The starting design is a 71-residue minibinder directed at serine/threonine-protein kinase PAK 3-like, from Passeriformes (perching birds). The target sequence may represent one domain of that protein.

Target: MVNIENPRTKYTELENIGSGTFGEVCRALDTATGGEVAIKKINLQGLRKKGLRVNELMVLKKNRNPNVVTCLDSYLVDEQLWLVMEYMDGGTLSDVISQTHLSEDEMAAISRECLQGLDFLHSNHVIHRDVKSCNILLGMDGSVKLGQCILG

Starting design: PFDFSDYDGDWAFYALAAYGAYYVYREGGRYSPEEVRRIRSILEWLLEEARRSGAPESVIRLLERVIRVLR

All structures and all shifts in binding described here come from computation, and none has been checked by measurement.

The binder lies against a helical stretch of the target and its neighbouring loops. From the binder's first helix, Phe13 touches target Leu118, Val131 and Ile136, Leu16 rests on Met107 and Ser111, and Tyr23 hydrogen-bonds to Glu104. From the second, Arg38 forms a salt bridge with target Asp119, while Ile42 and Trp45 cover the surface from Leu118 to Val131.

Residues numbered above 71 always belong to the target, and mutations are always in the binder. Each mutant is built on and compared with the reference, the best design so far.

## The N-terminus and second helix

P1K+D3N+I42Y+W45N is expected to be a weaker binder than the starting design. Pro1 and Asp3 contribute little contact, whereas Ile42 lies against target Leu118 and Asp119, and Trp45 against His122, Ile127 and Val131. A bulky ring at 42 or a small polar group at 45 might disturb this patch, but the mutant has no reliable pose from which to judge.

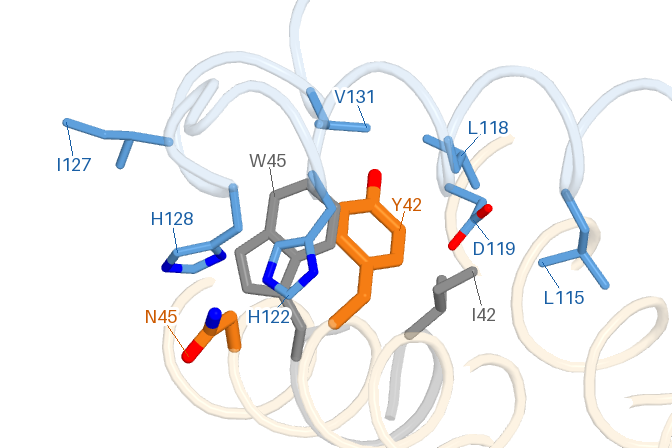
I42Y and W45N near target Leu118, Asp119 and His122, with old side chains in gray, new ones in orange and target residues in blue. Dashes in these pictures mark polar contacts in a single prediction; some don't hold up in repeat predictions, and the text doesn't count them.

## Positions 17 and 24

With A17L+V24N, a much stronger binder is expected. Ala17 only grazes target Ser111 and Leu115; leucine packs against Leu115 and makes a backbone hydrogen bond to Ser111. Val24 has no lasting contact, but asparagine lies on target Ala108 and hydrogen-bonds to its backbone.

Added hydrophobic packing and a well-placed amide are both plausible contributors, and their shares cannot be separated. Both mutations enter the reference.

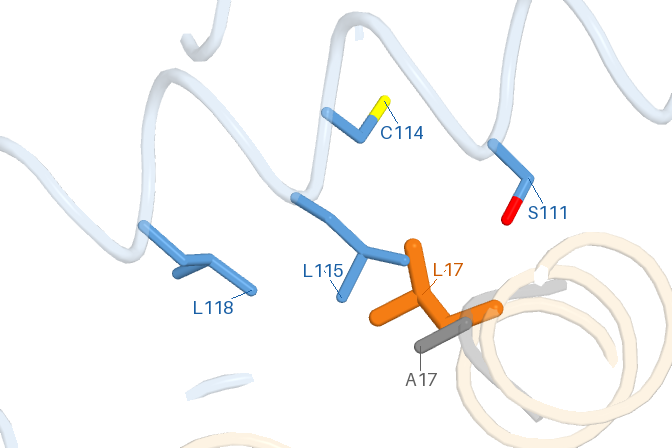
A17L beside target Ser111, Cys114, Leu115 and Leu118.

## Positions 10, 17, 23 and 42

D10E+L17V+Y23W+I42G is expected to leave binding about the same. Val17 retains leucine's contacts, and Trp23, like tyrosine, lies on target Glu104 and Ala108 and hydrogen-bonds to Asp105. Glu10 loosens its hold on target Lys132, and Gly42 gives up the packing on Leu118 and Asp119. Either these contacts matter little or gains elsewhere, such as binder Ala12 reaching target Ile97, offset them.

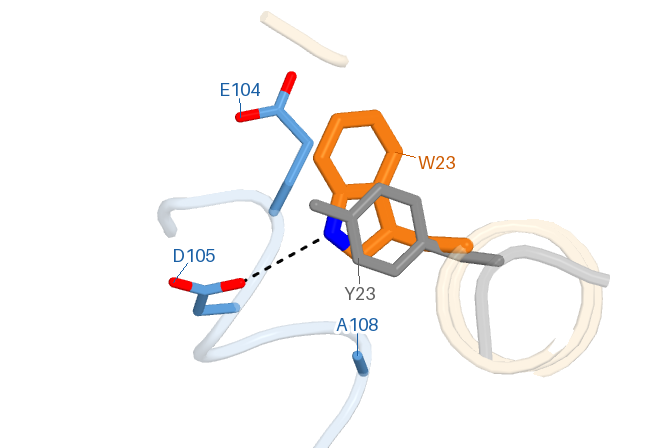
Y23W beside target Glu104, Asp105 and Ala108.

## Positions 10 and 49

D10Y+E49R is expected to hurt considerably. Binder Glu49 sits near the like-charged target Asp130, so arginine might seem a natural partner, yet it forms no salt bridge and merely brushes Arg129. Tyr10 touches target Lys132 as aspartate does. Replacing two acidic residues near these basic side chains may be unfavourable, although the contacts alone do not explain so large a drop.

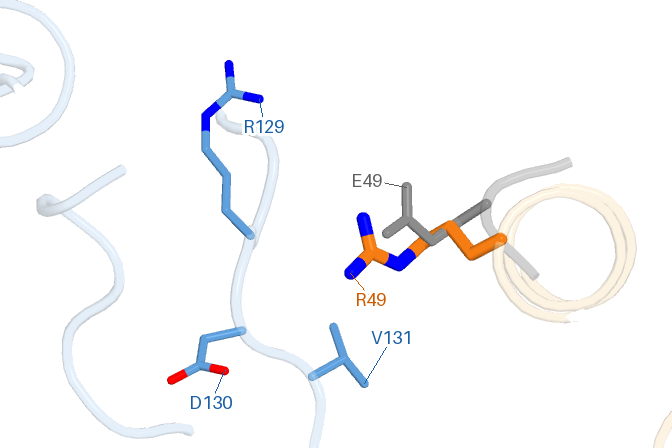
E49R near target Arg129, Asp130 and Val131.

## Position 20

The single mutation G20A is expected to give a far weaker binder. Gly20, in the first helix, faces target Ala108 and Ser111 with only light contact, and with alanine the complex has no dependable pose. Alanine usually stabilises a helix, so the likely problem is space: where helices approach closely, even a methyl group can hold them apart.

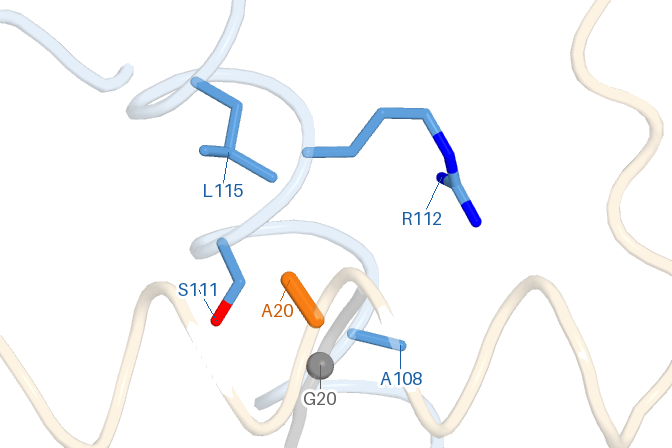
G20A facing target Ala108, Ser111, Arg112 and Leu115.

## Position 31

Y31K is also expected to hurt. Tyr31, in a binder loop, skims target Arg112, while lysine makes no persistent contact. So little is lost directly that the cause is uncertain; a positive charge near arginine, or the loss of a ring that supports the loop, could be responsible.

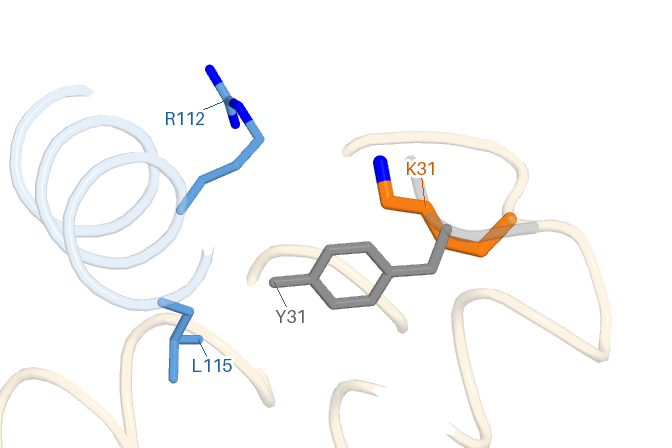
Y31K near target Arg112 and Leu115.

## Positions 17 and 52

No appreciable change is expected from L17V+R52E. Valine again preserves the packing on target Leu115 and the backbone hydrogen bond to Ser111, suggesting that a shorter branched side chain suffices here. Position 52, in the second helix, stays clear of the target with either charge.

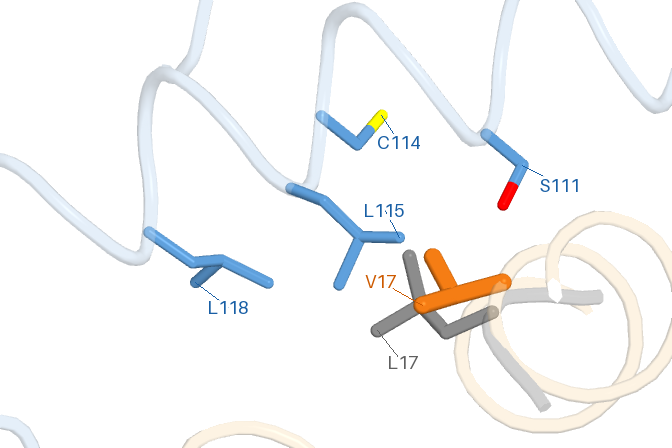
L17V beside target Ser111, Cys114, Leu115 and Leu118.

## Position 52

On its own, R52E is expected to be neutral. Neither arginine nor glutamate engages the target steadily. This also clarifies the preceding mutant, where the valine at 17 is unlikely to be masking an effect of the charge reversal.

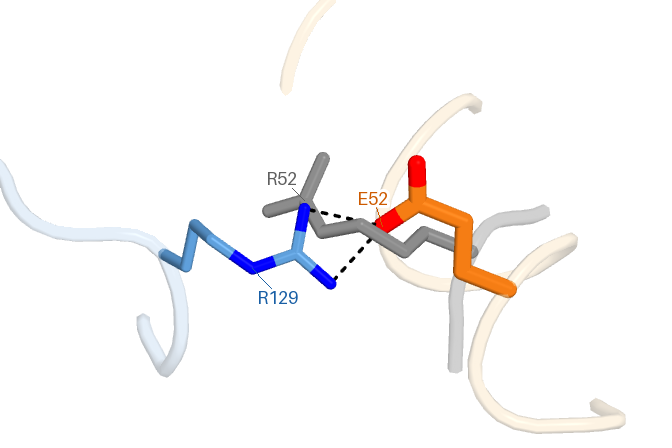
R52E with target Arg129.

## Position 13

F13Y is expected to bind about as well as the reference. Phe13 packs against target Cys114, Val131 and Ile136, and tyrosine retains only Ile136 among these, while binder Leu17 picks up Cys114. The indifference to this rearrangement suggests that the ring's precise fit matters little.

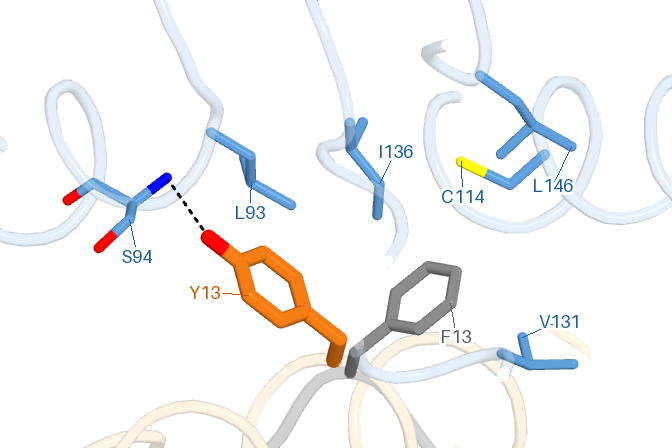
F13Y among target Leu93, Cys114, Val131 and Ile136.

## Positions 4, 9, 19 and 71

F4L+G9E+Y19W+R71Q is expected to be a stronger binder. Tyr19 touches and hydrogen-bonds to target Glu104; tryptophan gives up the bond but spreads across Glu104, Met107 and Ala108. Leu4 keeps phenylalanine's contacts with target Ile97 and Met107, and positions 9 and 71 remain unengaged.

The broader nonpolar contact of the indole is an attractive explanation, though it is not tested alone. All four mutations are carried into the new reference.

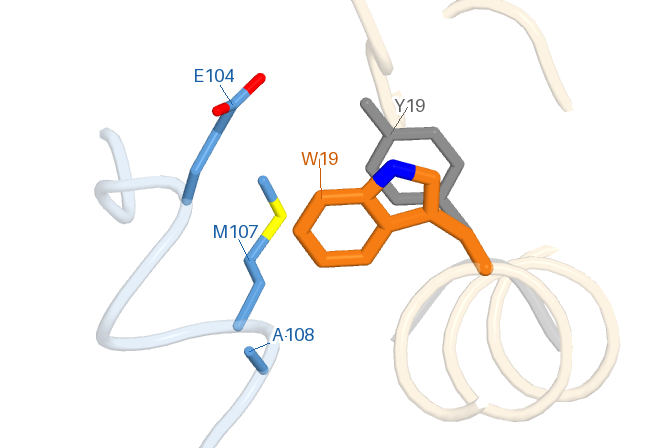
Y19W against target Glu104, Met107 and Ala108.

## Along the first helix

A much weaker binder is expected from L16E+L17I+W19Y+N24Q. No reliable pose emerges. In the reference, Leu16 packs on target Met107, so glutamate would bring a charge to a hydrophobic contact. That is a likely liability, but the mutant also changes the branching at 17, shrinks the ring at 19 and lengthens the amide that meets the backbone of target Ala108.

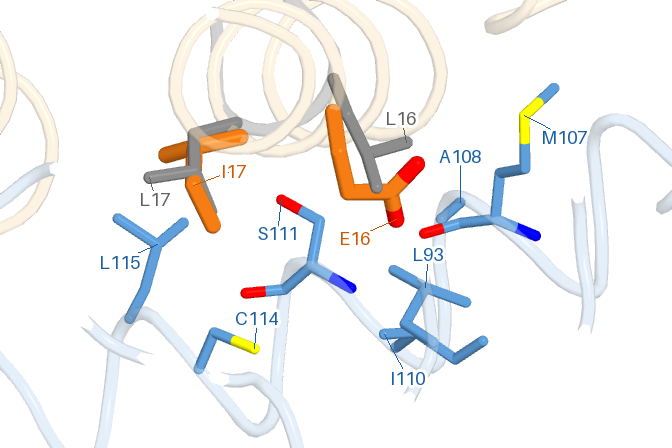
L16E and L17I near target Met107, Ile110, Ser111 and Leu115.

## Positions 1, 2, 14 and 38

P1I+F2Y+Y14W+R38Y is expected to hurt badly. The binder's N-terminus disengages: Ile1 lacks proline's faint contact with target Glu104, and Tyr2 loses phenylalanine's packing on Met107. Tyr38 still touches target Asp119 but cannot form the salt bridge. Trp14 exchanges packing on target Val131 for a hydrogen bond to its backbone. Losses at separate parts of the interface may add up, and a new salt bridge from binder Glu35 to target Arg112 does not rescue the mutant.

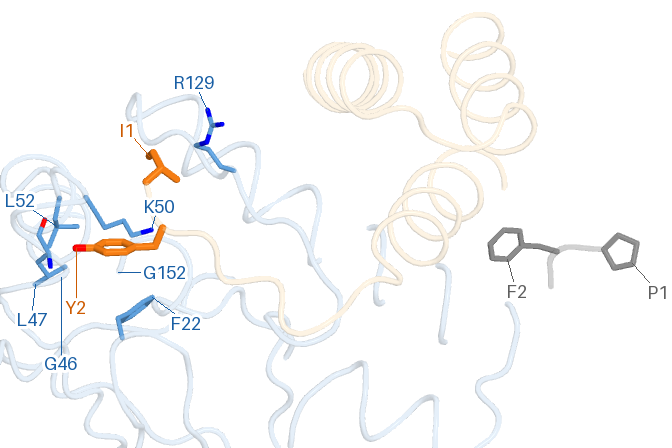
F2Y and P1I, with the old binder laid onto the new pose, shown with target residues including Phe22, Leu47, Lys50 and Arg129.

## Position 13 again

F13A is expected to help. In the current reference, Phe13 touches target Leu93, Cys114, Ile136 and the Val131–Ser133 loop, whereas alanine touches only Val131 and Lys132. Its neighbours, however, gain: binder Glu9 makes a backbone hydrogen bond to target Ser133, Leu16 reaches Ile110, and Leu17 packs on Ser111.

Removing the ring apparently lets the first helix settle more comfortably, so a residue with extensive contacts need not be an asset. This mutant becomes the reference.

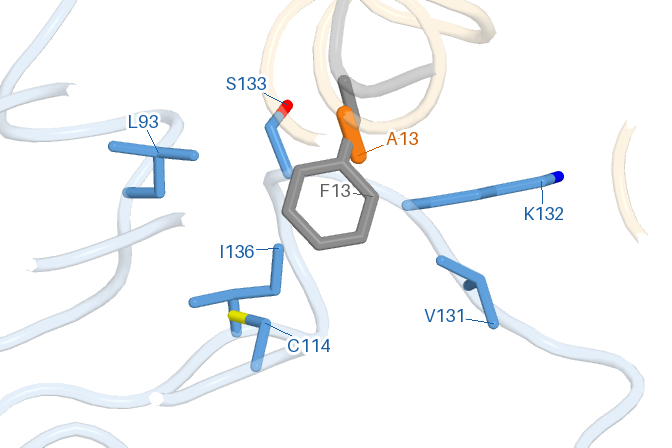
F13A among target Leu93, Cys114, Val131, Lys132, Ser133 and Ile136.

## Position 42

With I42T, expected binding is essentially unchanged. Isoleucine lies on target Leu118 and Asp119, and threonine, similarly branched but smaller and more polar, lies on Leu115 and Leu118. Together with the earlier glycine mutant, this suggests that a large hydrophobic side chain is unnecessary here.

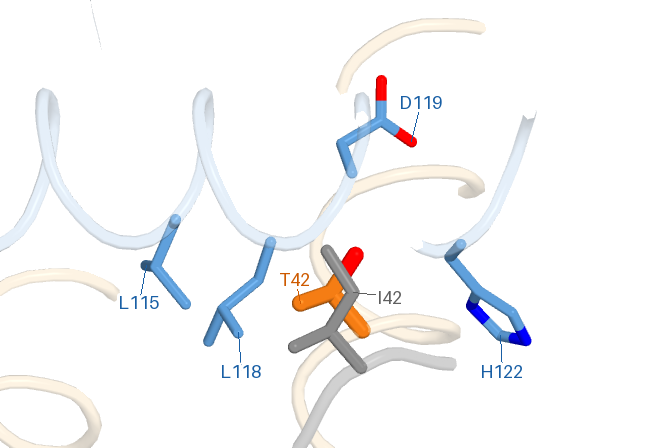
I42T beside target Leu115, Leu118, Asp119 and His122.

## Position 45

W45Y is expected to make little difference. Tyrosine covers target His122 and Ile127 just as tryptophan does, so the larger ring seems to offer no advantage at this edge of the site.

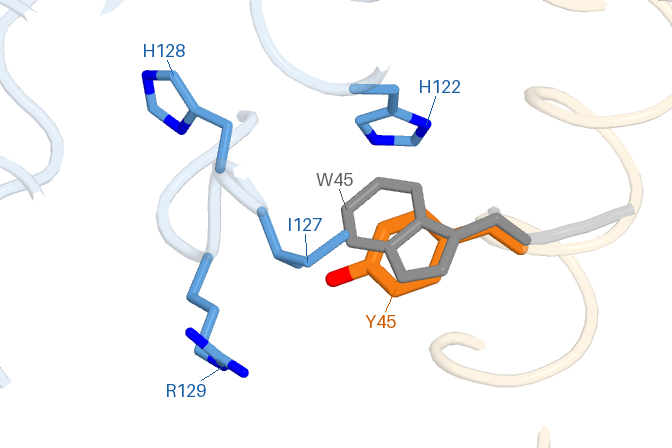
W45Y beside target His122, Ile127, His128 and Arg129.

## Position 9 and the second helix

E9Q+R38H+L43M+W45S is expected to match the reference. Gln9 keeps the backbone hydrogen bond to target Ser133 and adds a hydrogen bond to Ser94. His38 replaces the salt bridge to target Asp119 with a hydrogen bond, and Met43 packs on Leu115, which leucine only grazes. Ser45 all but releases target His122 and Ile127. Compensation is possible, but neither the salt bridge nor the ring at 45 appears indispensable.

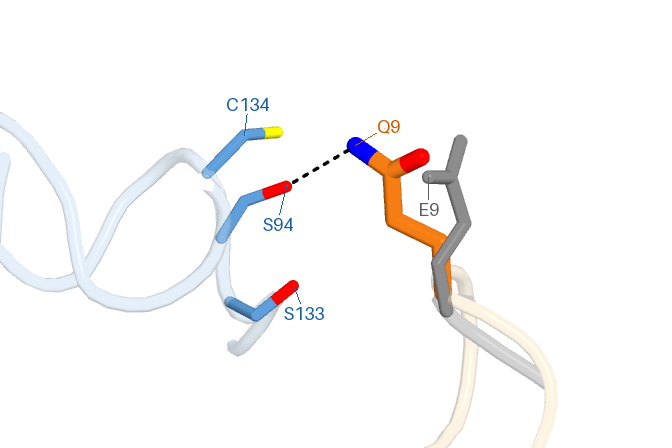
E9Q near target Ser94, Ser133 and Cys134.

## Positions 4, 12, 13 and 19

L4V+A12W+A13H+W19Y is expected to be a weaker binder. Trp12 gains packing on target Leu93, Ser94 and Ile97, and His13 trades Val131 and Lys132 for Ile136. Meanwhile Val4 and Tyr19 both lose target Met107, and the backbone hydrogen bonds from binder Glu9 and Leu16 disappear. Renewed bulk at 12 and 13 may unseat the helix, or thinner coverage of Met107 may be the cost; this combination cannot distinguish them.

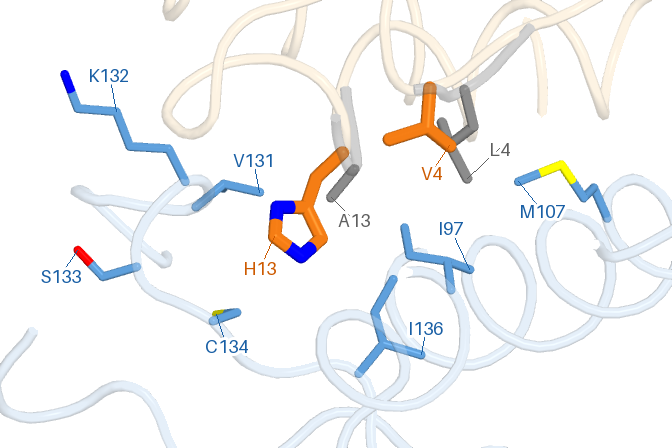
A13H and L4V with target Ile97, Met107, Val131, Lys132 and Ile136.

## What the target favors

The best design is the reference established at the F13A step, carrying F4L+G9E+F13A+A17L+Y19W+V24N+R71Q. It has a confidently modelled interface and is expected to be a much stronger binder than the starting design.

Final design: PFDLSDYDEDWAAYALLAWGAYYNYREGGRYSPEEVRRIRSILEWLLEEARRSGAPESVIRLLERVIRVLQ

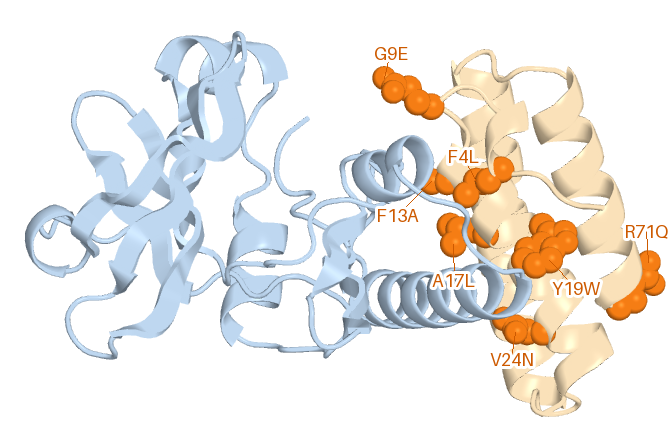
The final complex, with the target in pale blue, the binder in pale orange and side chains that differ from the start as orange spheres.

The predictions favor a first helix that sits close to the target, with glycine at binder position 20 and alanine at 13, the two choices supported by clear single-mutation effects. Around them they favor hydrophobic side chains: Phe2, Leu4, Leu16 and Trp19 over target Met107, and leucine or valine at 17 against Leu115. An aromatic hydrogen-bond donor at 23 suits target Asp105, and asparagine at 24 suits the backbone of Ala108, though these preferences rest on combined mutations.

The second helix appears more tolerant, accepting arginine or histidine at 38 opposite target Asp119 and smaller residues at 42 and 45. The predictions argue against adding even a methyl group at 20, restoring a ring at 13 or placing lysine at 31. With less certainty, they also discourage a charge at 16, reduced coverage of target Met107, and replacing the acidic residues at 10 and 49 together.